Designing a minibinder against a DUF1492 domain-containing protein

The target is a DUF1492 domain-containing protein from Ruminococcus, or possibly one domain of it.

Target sequence: MTGKEFLWQYIMIDRKIRSVKLQLDSMTEVAKENAMSSVFQNEITDLKNELKNLILESAAVKRCILDRIQMIENDERRQILIKRYLDNKTVVTISKEMFMTYQGIYYHLEIGEKEIEKLI

Starting binder sequence: SPSNRSPEQRRKEVFAAAALREYLKRSREAYVASSDDEDEDEVDRRLVRDPKGVLAFLIAFLS

Predicted structure:
Amino acid sequence: MTGKEFLWQYIMIDRKIRSVKLQLDSMTEVAKENAMSSVFQNEITDLKNELKNLILESAAVKRCILDRIQMIENDERRQILIKRYLDNKTVVTISKEMFMTYQGIYYHLEIGEKEIEKLI
Amino acid sequence: SPSNRSPEQRRKEVFAAAALREYLKRSREAYVASSDDEDEDEVDRRLVRDPKGVLAFLIAFLS
């Protein structure tokens, strides 16, 4: 597993949570309006259980990633990795918050991903 | 429709539930597997799928 793949895990779980929430909201709305919705009750229950499990996994993965980021010595690089991969901020936003060029942000991301890869 | 469910109607219900389950799974997998170079708004616009259309089709199929 690459350092980037490790760091990206939280964003991917967050995407899955949003997808499941949309699916569940849509199915629940249809169920209010349609008697045939009982046919799909198992699917609604499965989505609810999946959402619960994803939220638990999200918390665990976030902690795991944060623990590794905190091993990095460079303070600016730690902050940039947290903002990018745990807060899901764009490089534009990080550039403004850190008072750095996009190039500086990408440099720290590249080096940080390599450092994380050595720690997993 | 009659309150009694025929074997044929039960098979249609099993098929519809399985089709929905597969559709929902594939929709989530496509969304999660998108490029990491897009911002989240671009990802959402391109790949997010609302299942209401598929639900409407499957309900009509069961009617």

The site is mostly helical. At one end, target M27, V30, M36, V39 and F40 form a hydrophobic patch, with acidic E43, D46 and E50 nearby. Target S19, Q23 and S26 give it a polar middle, and target R15 and R18 a basic far end. The 63-residue binder meets this surface with two helices.

Every structure and binding effect here is a computed prediction rather than a measurement. Each design is compared with its parent, the best design so far.

Q: Can L24K be regarded as beneficial for engagement of the target?

A: No, it is predicted to be highly detrimental. Binder L24, in the first helix, rests against target Q23 and hydrogen-bonds to it through the backbone. With lysine, the binder cannot be placed reliably, perhaps because the position needs leucine's hydrophobic bulk.

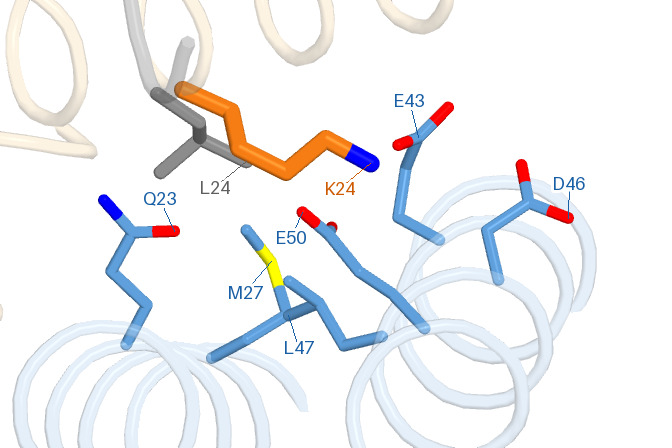
L24K near target Q23, M27 and E43, with the old side chain gray, the new one orange and target residues blue. Throughout, dashed lines are the polar contacts of just the one model drawn; the text counts only contacts that most of the models share.

Q: What is the verdict on A16L?

A: Detrimental, by prediction. The small A16 of the binder's first helix lies against target F40, and leucine leaves the binding arrangement uncertain. There may be too little room beside the ring for a larger side chain.

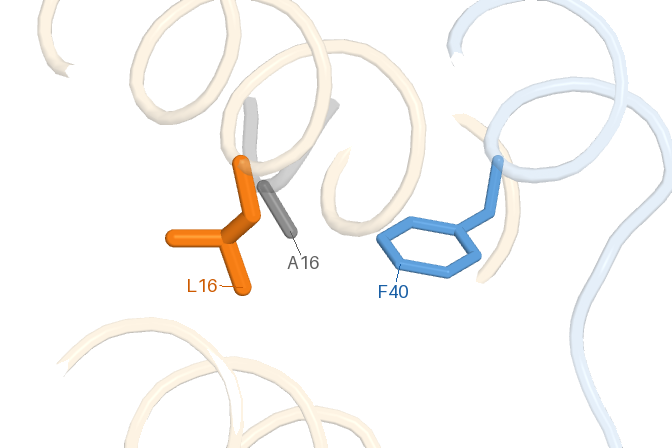
A16L beside target F40.

Q: For binding to the target, is A16S+E40R an upgrade or a downgrade?

A: A large predicted downgrade, with no dependable placement. Serine brings a hydroxyl to the contact with target F40. Binder E40, in the second helix, forms salt bridges with target R15 and R18, which arginine would probably repel. Either substitution could be responsible.

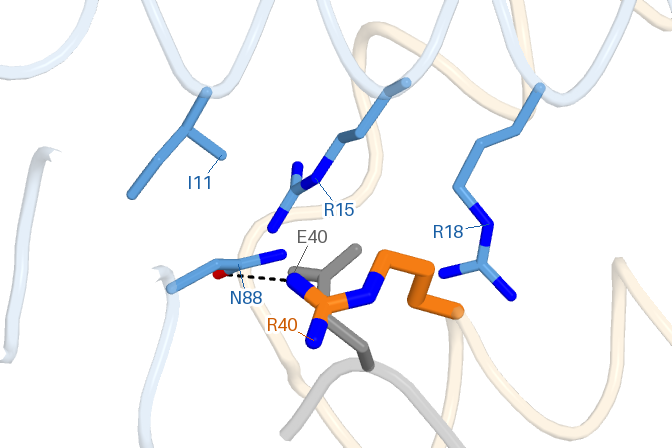
E40R with target R15, R18 and N88.

Q: Can R21Y+V32L be considered beneficial?

A: No, it is predicted to be strongly detrimental, and the complex becomes uncertain. In the binder's first helix, R21 forms salt bridges with target E43 and D46, while V32 touches target M12 and K16. Tyrosine gives up the charge and leucine changes the shape, but their effects cannot be separated.

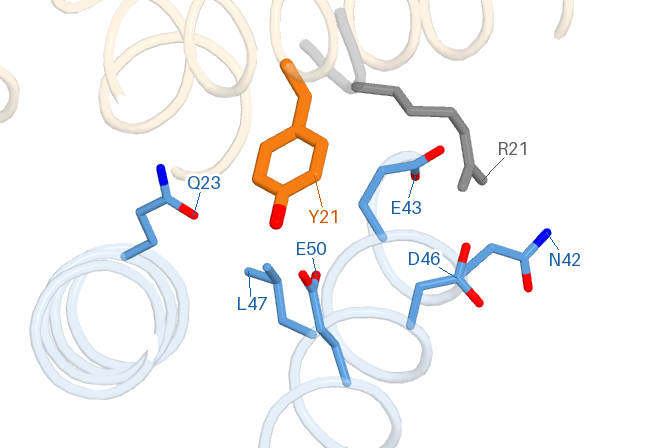
R21Y, laid onto the parent's pose, near target E43 and D46.

Q: The verdict on L47H?

A: Beneficial in the prediction, so this becomes the parent. L47, in the binder's second helix, has no consistent partner. Histidine fits against target S19, L22 and Q23 and hydrogen-bonds to both the side chain and backbone of that serine. A ring with polar nitrogens seems well suited to this mixed surface. Elsewhere, binder Y31 gains packing with target R18 and L22, while binder D36 loses target K4 and W8.

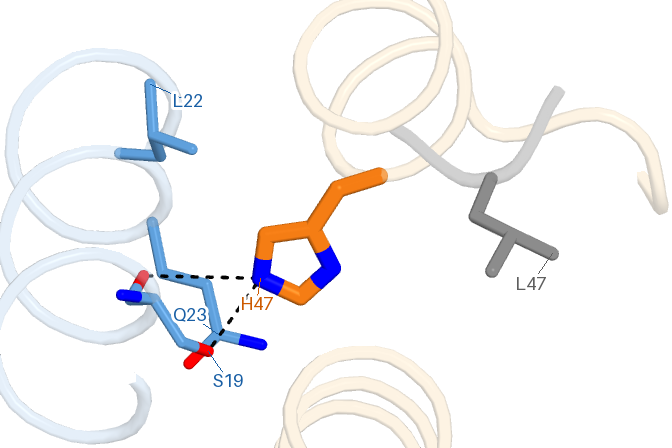
L47H with target S19, L22 and Q23, the old binder laid onto the new pose.

Q: Is A16G+L55F an upgrade or a downgrade?

A: A steep computed downgrade, leaving no trustworthy arrangement. In this parent, binder A16 only grazes target V39, and binder L55 grazes target M27. Such light contacts explain little, though glycine may loosen the first helix and phenylalanine may crowd the second.

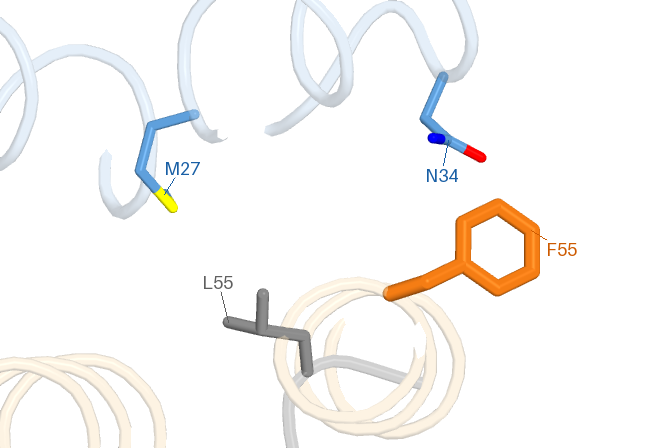
L55F, laid onto the parent's pose, near target M27 and N34.

Q: Can L24G+I59Q be regarded as beneficial for engagement?

A: No, it is expected to be very detrimental, and the binder's position is unresolved. Glycine removes the side chain lying against target Q23 and E43. Binder I59, in the second helix, meets target V30, N34 and F40, a largely nonpolar surface that glutamine may suit poorly.

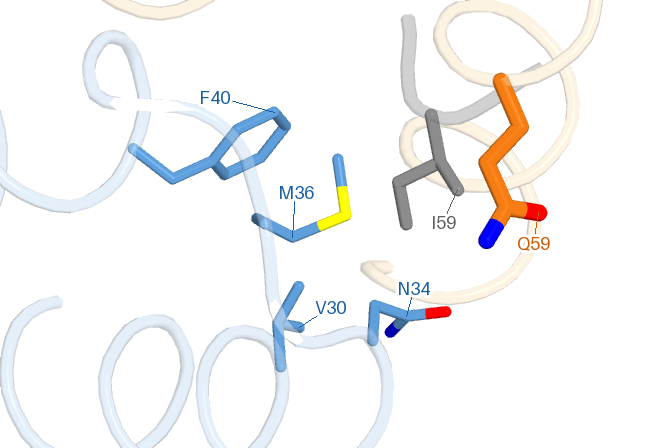
I59Q, laid onto the parent's pose, near target V30, N34 and F40.

Q: What is the verdict on S34R+D50N?

A: Beneficial, as modelled, and both substitutions carry forward. Binder S34, in the connecting loop, only brushes target R15. Arginine lies against that residue and adds a backbone hydrogen bond, although this brings like charges together. Binder position 50 has no steady contact before or after, but nearby V48, P51 and K52 gain contacts with target S26. Neither substitution can be credited alone.

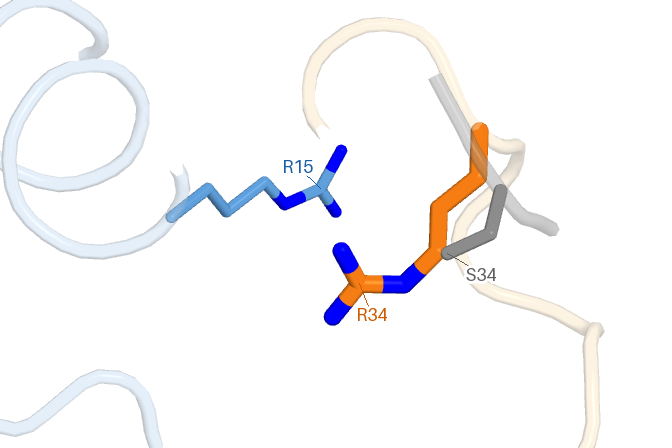
S34R beside target R15.

Q: For binding, is L24S+A33K an upgrade or a downgrade?

A: A large predicted downgrade. Serine keeps the backbone hydrogen bond to target Q23 but loses leucine's packing against target Q23 and E43, suggesting that the bond alone is insufficient. A33K, which gives up a faint contact with target R15, may also contribute.

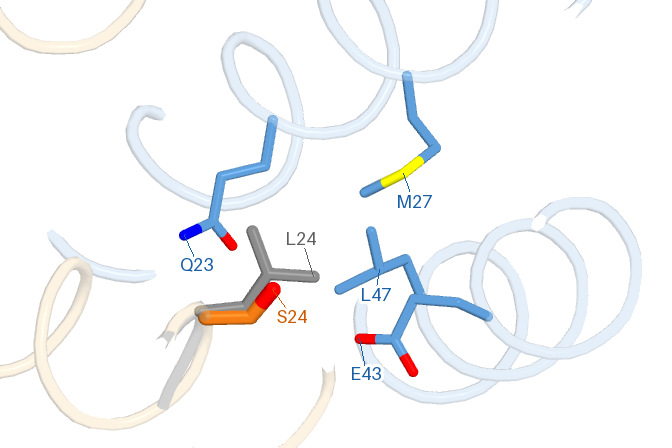
L24S with target Q23, M27 and E43.

Q: Can R28Q be counted as beneficial?

A: No, it is predicted to be detrimental. Glutamine at this first-helix position retains a hydrogen bond to target Q23, but its packing moves from that residue to target S19. The binder shifts, and its L24 loses the backbone bond to target Q23. New contacts around target M36 and V39 apparently do not compensate.

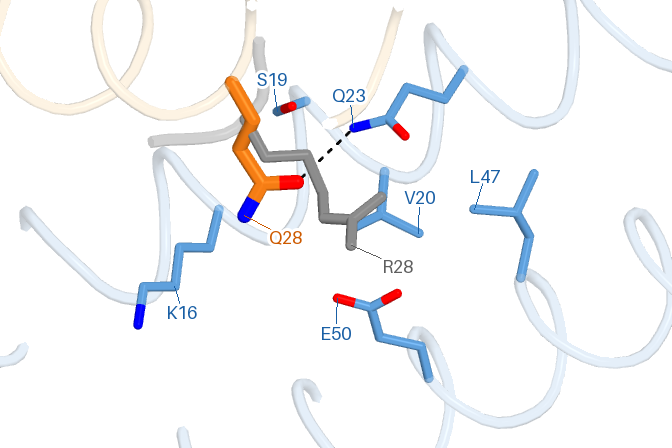
R28Q with target S19, V20, Q23 and E50.

Q: The verdict on L20R+V32I?

A: Strongly detrimental in the prediction, with no credible docking. L20, in the binder's first helix, lies against target F40 and E43, and binder V32 contacts target M12, R15 and K16. A charge at the hydrophobic patch may be costly, as may isoleucine's extra bulk.

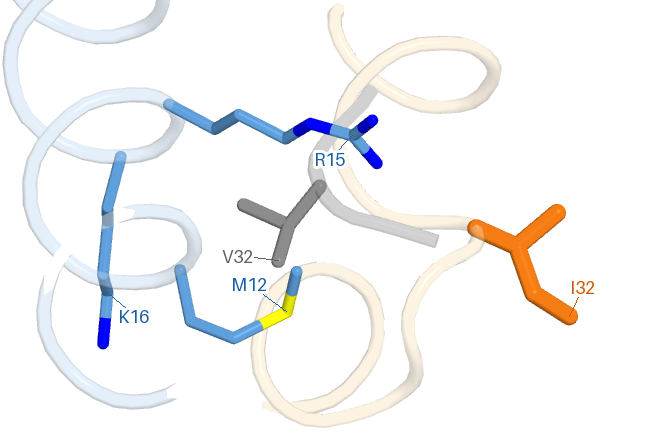
V32I, laid onto the parent's pose, near target M12, R15 and K16.

Q: Is S27Q an upgrade or a downgrade?

A: A predicted downgrade. In the binder's first helix, glutamine turns a marginal contact with target Q23 into a hydrogen bond, and binder L20 gains target M27. However, binder A17 loses target V39 and binder Y31 loses target L22. The gains may be worth less than the packing given up.

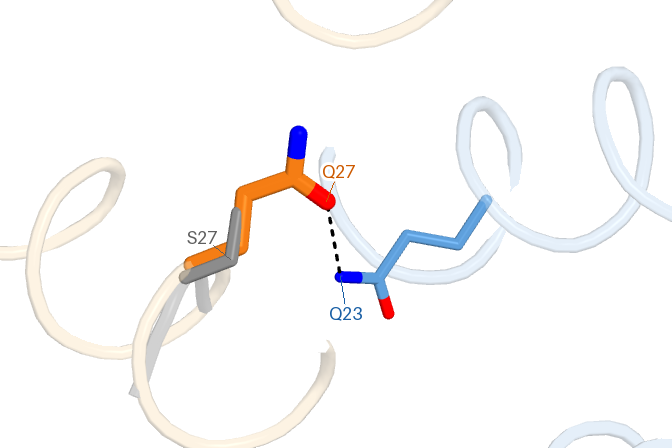
S27Q beside target Q23.

Q: Can L24T+V48T be regarded as beneficial?

A: No, it is computed to be highly detrimental. Binder T24 keeps the contacts with target Q23 and trades packing on target E43 for a hydrogen bond. T48, in the binder's second helix, still touches target L22 but loses the backbone bond to target S26. Added polarity may be unwelcome at either position.

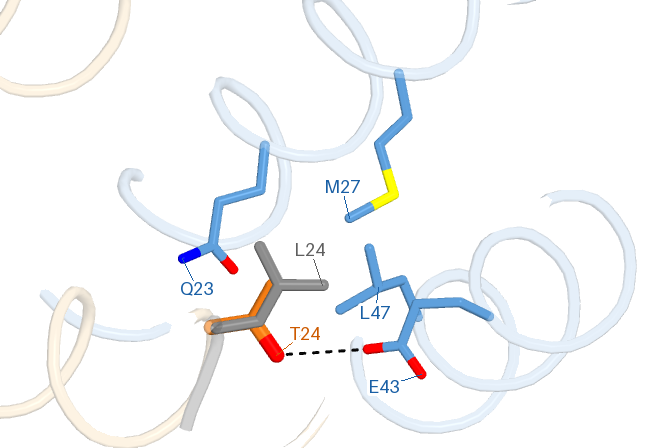
L24T with target Q23, M27 and E43.

Q: What is the verdict on R28T+Y31E?

A: Very detrimental, by prediction. Y31, in the binder's first helix, spreads across target R15, R18, S19 and L22, whereas glutamate holds no steady contact despite the nearby arginines. Binder T28 hydrogen-bonds to target S19 instead of Q23, and the pose moves. Losing the ring is a plausible cause, but it is not isolated.

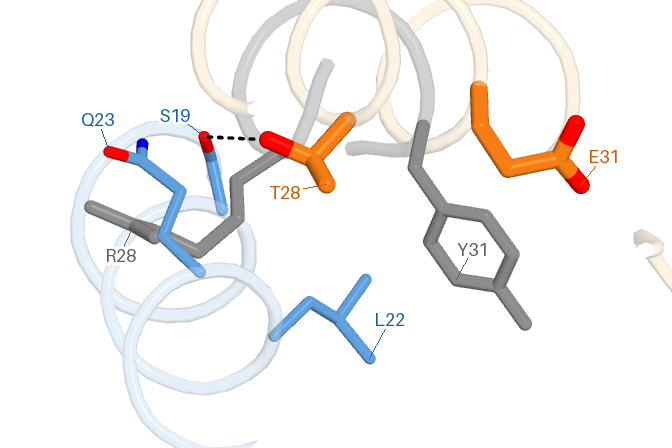
R28T+Y31E with target S19, L22 and Q23, the old binder laid onto the new pose.

Q: For binding, is R28L+I59L an upgrade or a downgrade?

A: A large modelled downgrade. Binder L28 touches target L22 and Q23, but its side chain cannot hydrogen-bond. Binder position 59 moves from target N34 and F40 to M36. The pose shifts again, suggesting that position 28 helps set the binder's alignment.

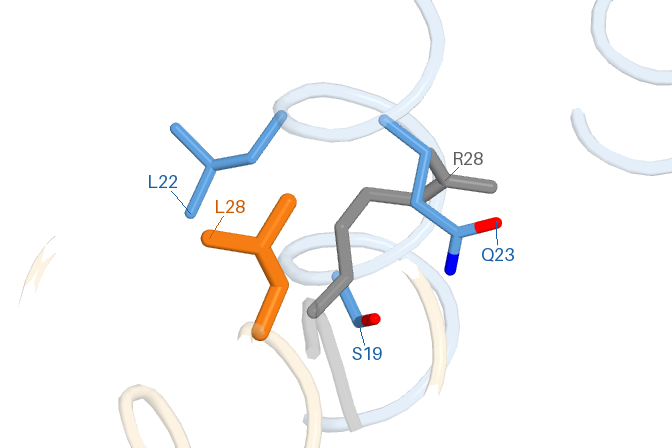
R28L with target S19, L22 and Q23, the old binder laid onto the new pose.

Q: Can K25R be considered beneficial?

A: No, it is predicted to be inconsequential, and the parent stays. Neither side chain at this first-helix position engages the target consistently, and the charge is unchanged.

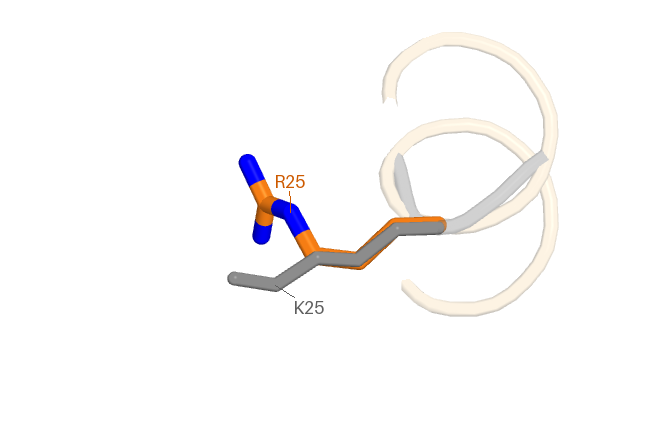
K25R, with no target residue close enough to be drawn.

Q: The verdict on R28Q+P51L?

A: Beneficial in the prediction, and the pair joins the parent. Binder Q28 keeps arginine's contacts with target Q23, adding packing against target V20 and a hydrogen bond to target E50. In the second helix, binder P51 touches target S26, whereas L51 meets target Q23. Since R28Q alone harms the same parent, P51L makes the difference here, perhaps by letting the helices settle differently around target Q23. Its effect without R28Q is untested.

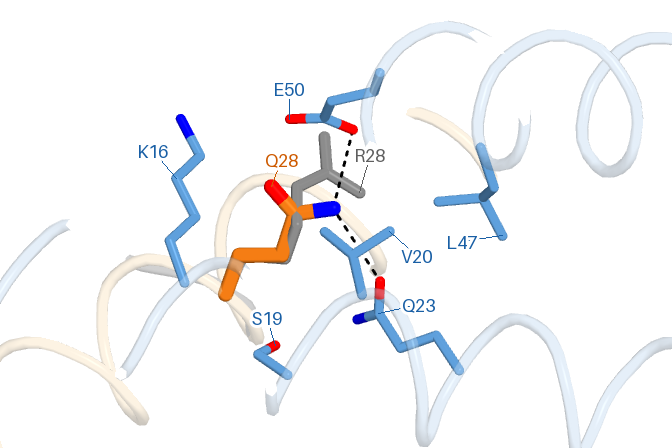
R28Q with target V20, Q23 and E50.

Q: Is D36Q+L58I an upgrade or a downgrade?

A: Neither; it is a predicted sideways move and is not kept. Position 36, in the binder's loop, exchanges a salt bridge with target R15 for packing against target W8, possibly an even trade. Position 58, in its second helix, touches target F40 with either side chain.

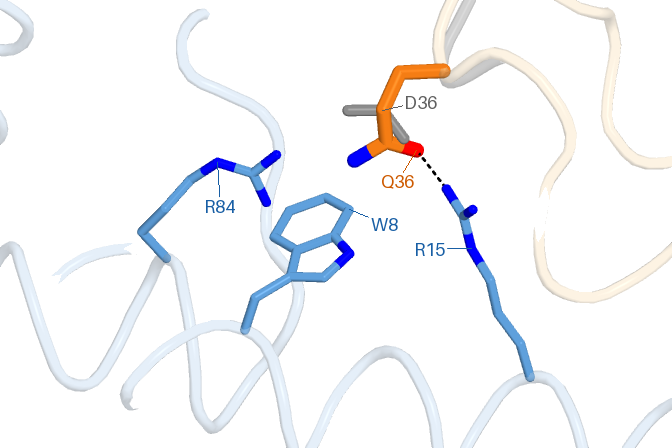
D36Q with target W8, R15 and R84.

Q: Can I59Y be regarded as beneficial for engagement?

A: No, it is modelled as inconsequential, so isoleucine stays. Binder I59 touches target N34 and M36, and tyrosine extends this to target V30, V39 and F40. The contacts do not explain why the wider coverage brings no gain.

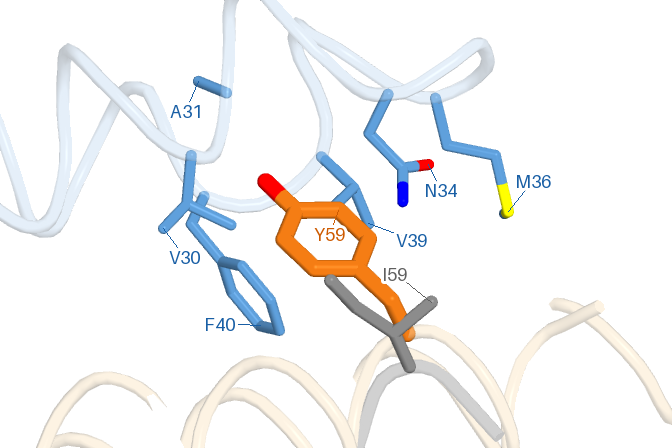
I59Y with target V30, N34, M36, V39 and F40.

The best design overall is R28Q+S34R+L47H+D50N+P51L. It is predicted to bind far better than the starting design, and its interface is modelled with confidence.

Final binder sequence: SPSNRSPEQRRKEVFAAAALREYLKRSQEAYVARSDDEDEDEVDRRHVRNLKGVLAFLIAFLS

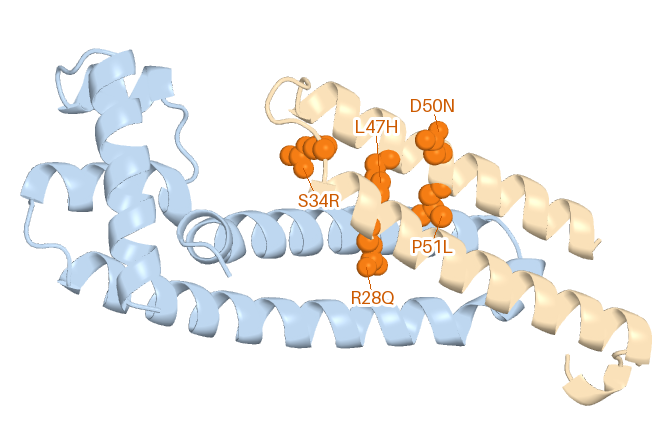
The final complex, with the target pale blue, the binder pale orange and side chains that differ from the start as orange spheres.

What, then, does this target want? At the hydrophobic patch around target F40, the predictions favor a small A16 on the binder, alongside nonpolar L20, L55, L58, I59 and L62. Isoleucine at binder position 58 and tyrosine at 59 appear tolerated. In the middle, they favor surrounding target Q23 with binder L24 and the Q28 and L51 pair, while binder H47 hydrogen-bonds to target S19. At the basic end, the favored binder packs Y31, V32 and R34 against target R15. It also matches charges, pairing its D44 with target R18 and its R21 with target E43 and D46.

The predictions argue against lysine at binder position 24, leucine at 16, glutamine at 27, and glutamine at 28 without L51. Less certainly, because the evidence comes from paired substitutions, they discourage small or polar replacements for binder L24, glycine in the first helix, a charge at 20, charge reversal at 40, and loss of binder R21 or Y31. An added contact appears most useful when the binder's existing alignment is preserved.